# Mutations in a minibinder against a haloarchaeal DUF371 protein

Target, a DUF371 domain-containing protein from Haloferacales: MSNRSAADTSSRTVTIRACGHENVSAKHSSTLEVTSDDWLTPAGDCILAVDADTTPTAFGNEFTAACADANATISMTIEAAGHSDTVTGAGHPNLTHTDTRSLVSRTSTYIDDRTLMINADKAAVDIDRELVDALKTGAAVTVTLTVEP

Starting binder, 69 residues: RSKIEEIKKELFERFDVELKLEKVAEFYRLVMEYKKNGEKAYPKLMEFIKENFHRPEDGMEFAKELIAQ

The predicted pose of the binder on its target:
């Protein structure tokens, strides 16, 4: 059940509701993904959350414009069942935020339409294991994106 | 850099698929078998793709790119 609110999304903040999944493993060494897909197979080892109610194309033009700056700092905080972890990385002029399906945080500098941020300080493998265990229960997830230009 | 190493890097960067070189070589052989034999080779390629790609369409997209080279 998705929920959208102007109060929950601003020029510097995007709030995403999603769910964990029993197949969350968080073992990928360079990326971390949140998807609107409602399934997850064991092959999806970068995916932390499914059923996301917001995807890059819906972040808002001002948020995306702020992220499209090499000097911008972008953070993603993932919260579930009383556990949280934060991933921080950089913006880049080539970020588009045009994907309709998933967002991906990258420790590398690769950019495609799914890419939220580059040079991130954590990949899926680096996410707190207590949070990962909570995600495996299928718990409700809140993902908060912020940008500091 | 070998073709297999290039494919491994591309799988990792573009598709978030992290495979050891031996599995990448298996993927490439299955893709080339599909290029050569068409529909008869499709099931083995698709089985590999479903096992190693979260989204099978990504695997087929990349396979088609490799065939076109």
């Amino acid at each position: 059940m998705s929920n959208r609110s102007a109060a929950d999304t601003s020029s510097r903040t995007v709030t995403i509701r999603a769910c964990g999944h029993e197949n969350v493993s968080a073992k990928h060494s360079s990326t971390l993904e949140v998807t609107s897909d409602d399934w997850l197979t064991p092959a999806g080892d970068c995916i932390l959350a499914v059923d996301a109610d917001t995807t890059p194309t819906a972040f808002g033009n001002e948020f995306t414009a702020a992220c499209a700056d090499a000097n911008a700092t972008i953070s993603m905080t993932i919260e579930a069942a009383g556990h949280s972890d934060t991933v921080t990385g950089a913006g880049h002029p080539n970020l588009t935020h045009t994907d309709t399906r998933s967002l991906v945080s990258r420790t590398s500098t690769y950019i495609d339409d799914r890419t939220l941020m580059i040079n991130a300080d954590k990949a899926a493998v680096d996410i707190d294991r207590e949070l990962v265990d909570a995600l495996k229960t299928g718990a409700a997830v809140t993902v908060t994106l912020t940008v500091e230009p | 850099r070998s073709k297999i190493e290039e494919i491994k890097k591309e799988l990792f960067e573009r598709f978030d698929v992290e495979l050891k070189l031996e599995k990448v070589a298996e993927f490439y052989r299955l893709v080339m078998e599909y290029k050569k034999n068409g529909e008869k080779a499709y099931p083995k390629l698709m089985e590999f793709i479903k096992e190693n790609f979260h989204r099978p369409e990504d695997g087929m997209e990349f396979a088609k790119e490799l065939i076109a080279q």

The target site combines strand residues, including Thr31, Glu33 and Arg106, with loops bearing His28, Ser29, Trp39, Thr41 and Arg114. The helical binder meets it through the end of helix 1, the loop that follows, and a second loop leading into helix 4. All complexes are modeled, so structures and outcomes alike are predictions, not measurements. Each candidate mutates the current lead, initially the starting binder, and is compared with it.

## 1. Arg14Leu + Asp16Glu

Binder Arg14, in helix 1, packs against target Tyr110 and hydrogen-bonds through its backbone to Arg114. Loop residue Asp16 forms salt bridges with target Arg106 and Arg114. The candidate ranks worse. It has no reliable modeled pose, and neither mutation can be blamed individually.

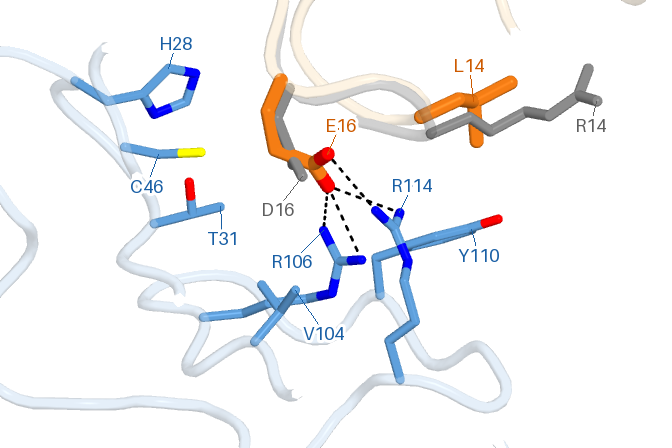
Arg14Leu + Asp16Glu near target Arg106, Tyr110 and Arg114, with old side chains gray, new ones orange and target residues blue. In every panel, a dashed line is a polar contact in that particular model; the description keeps to bonds found in a majority of the models.

## 2. His54Ser

Binder His54, in the second loop, rests against target Trp39, Leu40, Gly44 and Ile47. Serine gives a poorer predicted binder. The pose is uncertain, but serine may be too short to fill this space.

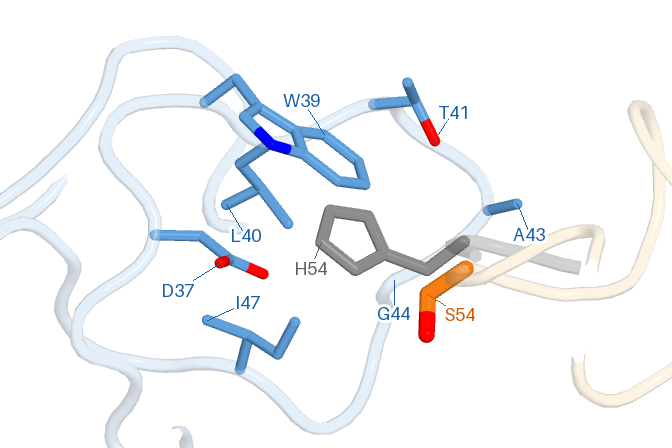
His54Ser with target Trp39, Leu40, Gly44 and Ile47.

## 3. Glu18Val + Arg55His

Binder loop residue Glu18 hydrogen-bonds to target Ser29. Arg55, in the second loop, forms salt bridges with target Glu33 and Asp37 and hydrogen bonds with Thr35 and Ser102. The pair ranks far worse. No dependable pose emerges, plausibly because both polar anchors are disturbed at once.

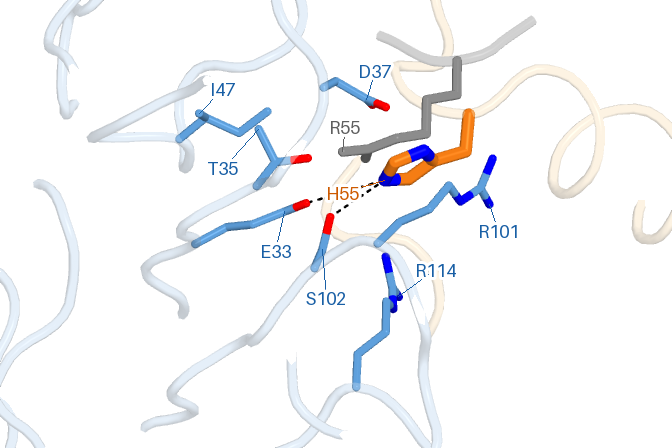
Arg55His with target Glu33, Thr35, Asp37 and Ser102.

## 4. Glu51Asp

Binder Glu51, in helix 3, only grazes target Ala43. The candidate ranks about the same and is not kept. Aspartate is equally peripheral, and a new hydrogen bond from binder His54 to target Asp37 brings no evident benefit.

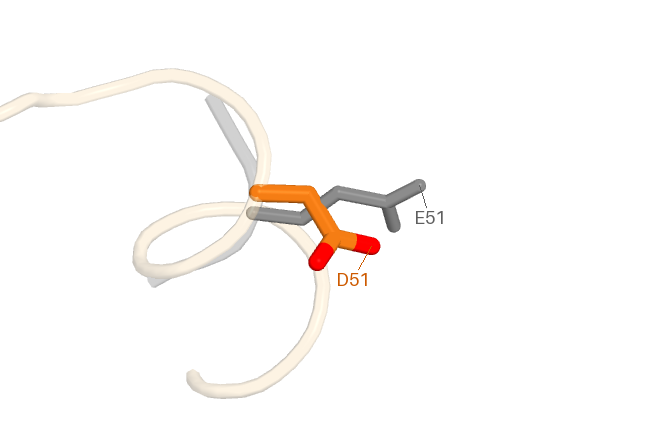
Glu51Asp, with no target residue near enough to draw.

## 5. Arg14Trp

An aromatic side chain replaces the binder arginine that lies against target Tyr110. The result is a poorer predicted binder. Its placement is unreliable, so the cause is unclear, although both hydrophobic replacements tried here remove a charge from the helix end.

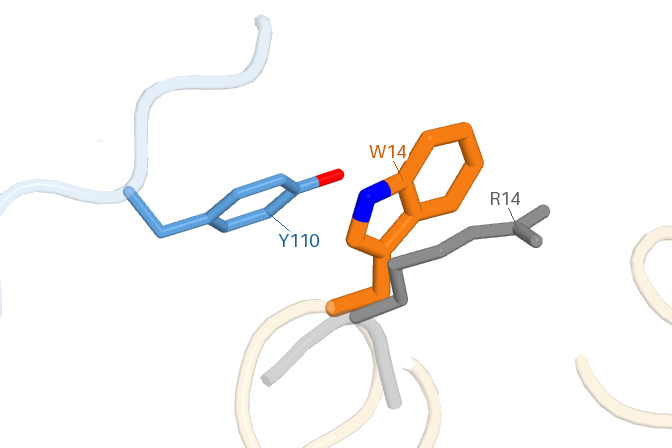
Arg14Trp beside target Tyr110.

## 6. Arg14Trp + Arg55His

This candidate replaces the binder arginines that contact target Tyr110 and the acidic Glu33 and Asp37. It ranks worse, again without a trustworthy pose. Histidine is short and mostly neutral, so it probably cannot sustain the salt bridges, but Arg14Trp alone already lowers the ranking.

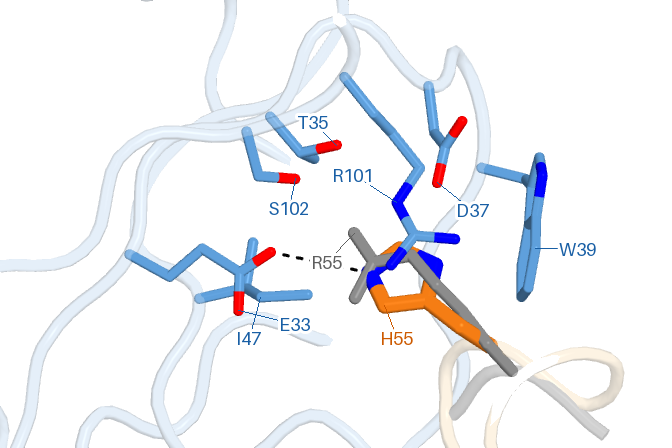
Arg55His with target Glu33, Asp37 and Arg101.

## 7. His54Trp

A larger ring system takes the place of binder His54 against target Leu40, Gly44 and Ile47. Tryptophan makes a poorer predicted binder, with no well-defined pose. Taken with the serine result, this suggests a space suited to a medium-sized side chain.

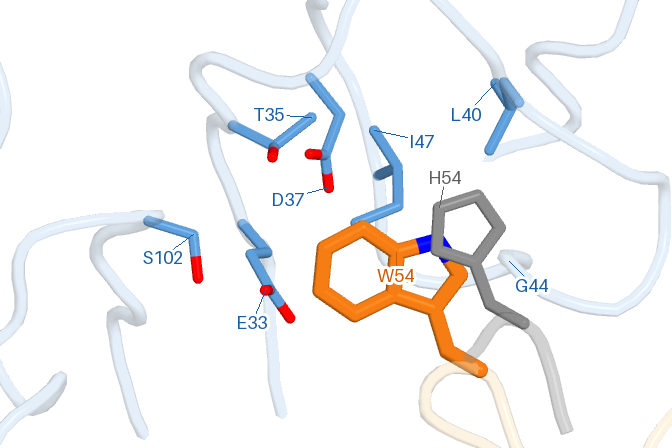
His54Trp with target Leu40, Gly44 and Ile47.

## 8. Glu51Trp

Tryptophan replaces binder Glu51, which has only marginal contact with target Ala43. The candidate ranks worse and cannot be placed with confidence. So slight an original contact does not explain the loss.

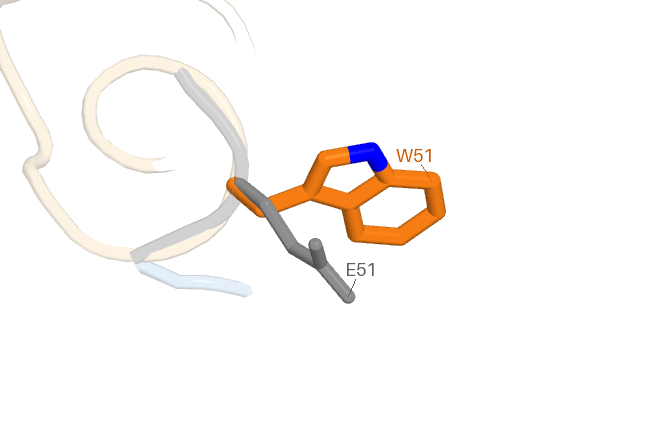
Glu51Trp laid onto the earlier design's pose, with no target residue close enough to show.

## 9. Phe12Ile

Binder Phe12, in helix 1, packs against target His28 and Ser30. The isoleucine candidate ranks better and becomes the current lead. Ile12 only brushes those residues, so added contact at this position is not the explanation. Removing the ring may let the binder settle more comfortably against this polar loop.

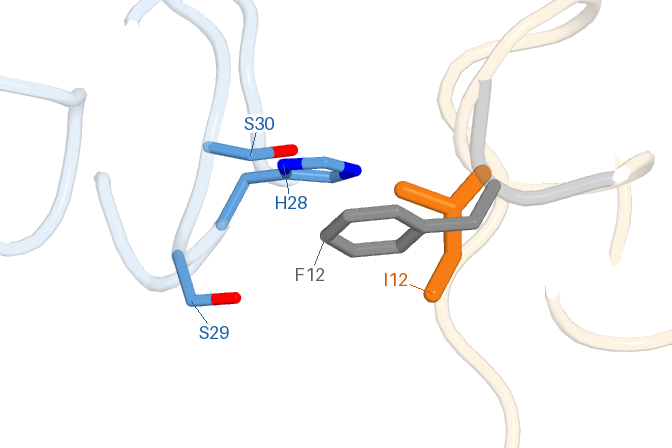
Phe12Ile with target His28, Ser29 and Ser30.

## 10. His54Gln

In the current lead, binder His54 retains its packing and also hydrogen-bonds to target Thr41, including its backbone. Glutamine yields a far better predicted binder and is carried forward with Ile12. It preserves these contacts and adds a hydrogen bond to the backbone of target Trp39. Its flexible amide, both donor and acceptor, probably matches the loop's backbone while filling a space that suits neither serine nor tryptophan.

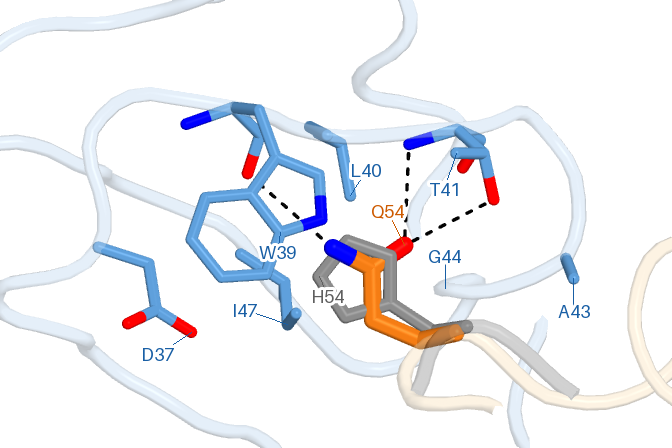
His54Gln with target Trp39, Leu40, Thr41 and Ile47.

## 11. Glu18Asn + Arg55Tyr

Binder Glu18 now packs against target His28 as well as bonding to Ser29, while Arg55 pairs with target Glu33 and Asp37. The candidate ranks far worse. Asn18 hardly reaches its partners. Tyr55 hydrogen-bonds to target Thr35 and Asp37 and leans on Trp39 and Arg101, but cannot form salt bridges. Either loss could contribute.

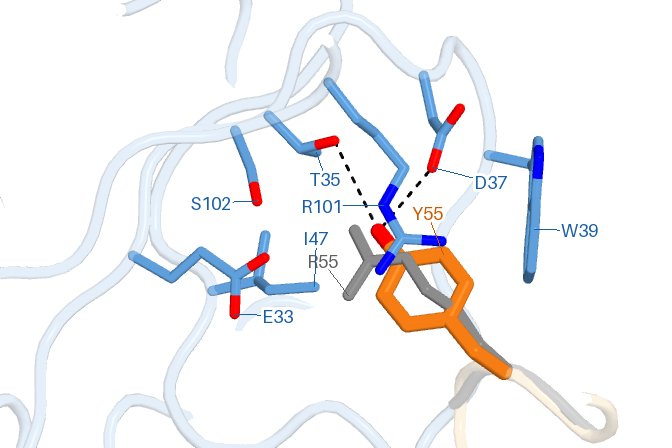
Arg55Tyr with target Glu33, Thr35, Asp37 and Trp39.

## 12. Glu18Asp + Glu51Leu

These mutations shorten the binder side chain at target His28 and Ser29 and put a hydrophobic one near Ala43. Together they give a poorer predicted binder. Asp18 keeps a hydrogen bond to Ser29 but loses the bond to its backbone and the His28 packing. Leu51 remains peripheral, making lost reach at position 18 the likelier cause.

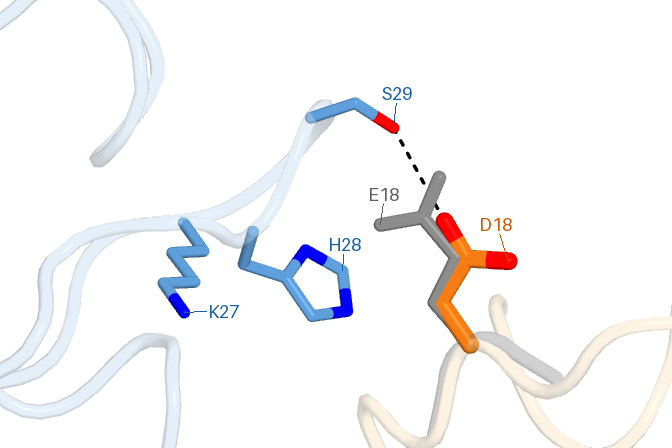
Glu18Asp with target Lys27, His28 and Ser29.

## 13. Asp16Asn + Glu18Asn

Both binder loop acids become amides. Asp16 pairs with target Arg106 and Arg114 but sits near the like-charged Glu33, and Glu18 engages target His28 and Ser29. The candidate ranks worse. Asn16 gives up the salt bridges and gains a hydrogen bond to Glu33, while Asn18 retains only a bond to Ser29. This candidate alone cannot separate their effects.

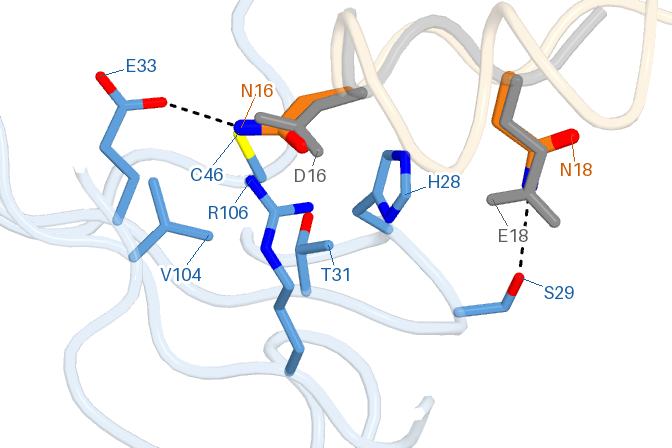
Asp16Asn + Glu18Asn with target His28, Ser29, Glu33 and Arg106.

## 14. Glu18Asn

Asparagine alone replaces binder Glu18, which bonds to target Ser29 and lies close to the acidic Asp45. This is a far poorer predicted binder. Asn18 still touches His28 and bonds to Ser29, but misses the Ser29 backbone. That bond appears to matter more than relieving the repulsion from Asp45.

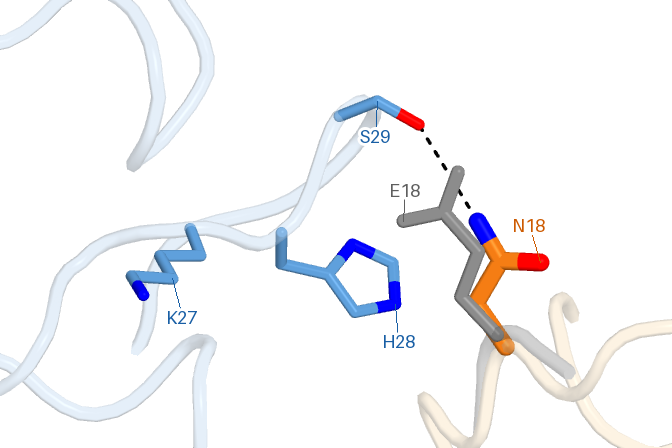
Glu18Asn beside target Lys27, His28 and Ser29.

## 15. Glu13Trp + Gln54Phe

Binder Glu13, in helix 1, packs against target Tyr110 and bonds through its backbone to Arg106. Gln54 bonds to target Trp39 and Thr41. The aromatic pair ranks far worse, leaving the pose unresolved. Phenylalanine cannot reproduce the amide's hydrogen bonds, though Trp13 may share responsibility.

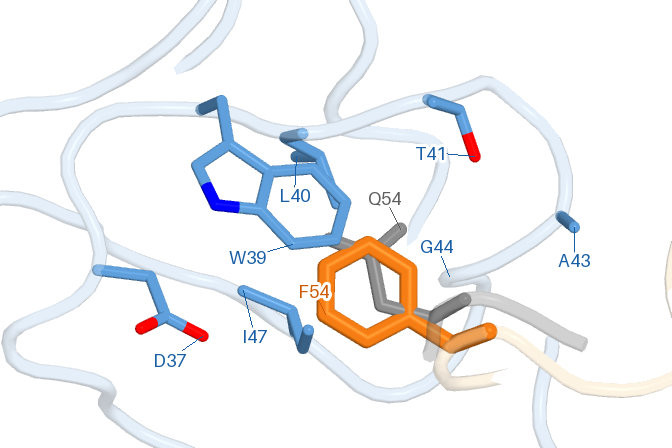
Gln54Phe with target Trp39, Leu40, Thr41 and Ile47.

## 16. Glu18Asp

This mutation keeps the charge of binder Glu18 but shortens the side chain that contacts target His28 and Ser29. The candidate ranks far worse. Asp18 scarcely touches either residue. Since asparagine also ranks far worse, glutamate's length is probably essential and charge alone insufficient.

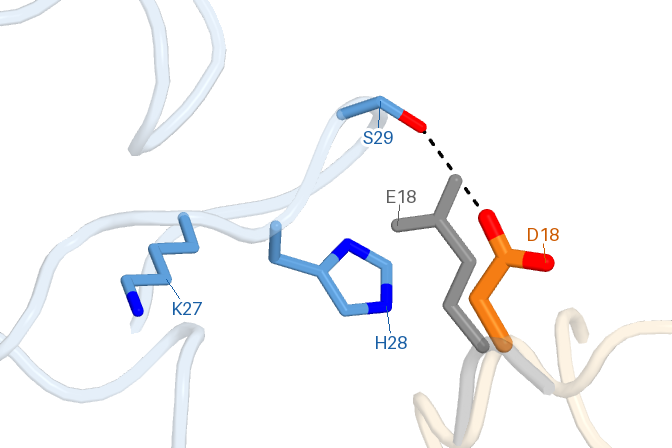
Glu18Asp next to target Lys27, His28 and Ser29.

## 17. Asp16Asn + Asp58Glu

Binder Asp16 lies among target Glu33, Arg106 and Arg114, whereas Asp58, in helix 4, has no stable target contact. The pair is a better predicted binder and becomes the current lead.

Asn16 trades the salt bridges for hydrogen bonds to target Glu33 and Arg106, keeping its Thr31 and Cys46 packing and its backbone bond to His28. Binder Glu18 gains packing against target Ser29, Arg14 loses its packing against target Tyr110, and Glu58 makes no lasting contact. A neutral amide plausibly suits these mixed charges, consistent with candidate 13 losing less than candidate 14. Neither mutation is tested alone, however, so the gain belongs to the pair.

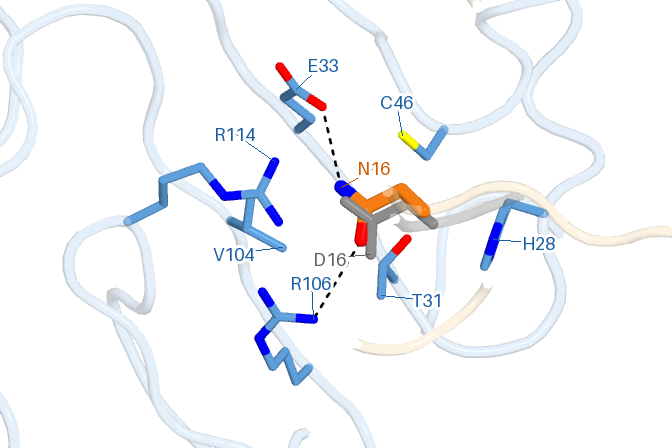
Asp16Asn with target His28, Thr31, Glu33, Cys46 and Arg106.

## Final design and interface preferences

The best design carries Phe12Ile + Asp16Asn + His54Gln + Asp58Glu. It ranks far better than the starting binder, and its interface is predicted with confidence.

Final sequence: RSKIEEIKKELIERFNVELKLEKVAEFYRLVMEYKKNGEKAYPKLMEFIKENFQRPEEGMEFAKELIAQ

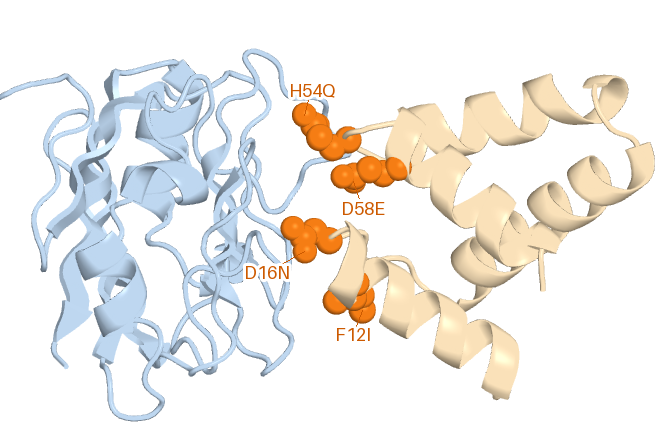
The final complex, with the target pale blue, the binder pale orange and side chains that differ from the start as orange spheres.

The predictions favor polar side chains of well-matched length in the two binder loops. Position 54 prefers glutamine, which bonds to the backbone of target Trp39 and Thr41 while packing against Leu40, Gly44 and Ile47. Position 18 needs glutamate's reach to the target Ser29 backbone. Asparagine appears to suit position 16, between target Glu33 and Arg106. Arg55 is best retained for its salt bridges to target Glu33 and Asp37, although its replacements are tested only alongside other mutations.

Binder Glu13 and Arg14 add backbone bonds to target Arg106 and Arg114, Glu57 pairs with target Arg101, and isoleucine is favored over phenylalanine at position 12. The predictions argue against shortening position 18, placing serine or a bulky aromatic at 54, and introducing tryptophan at 14 or 51.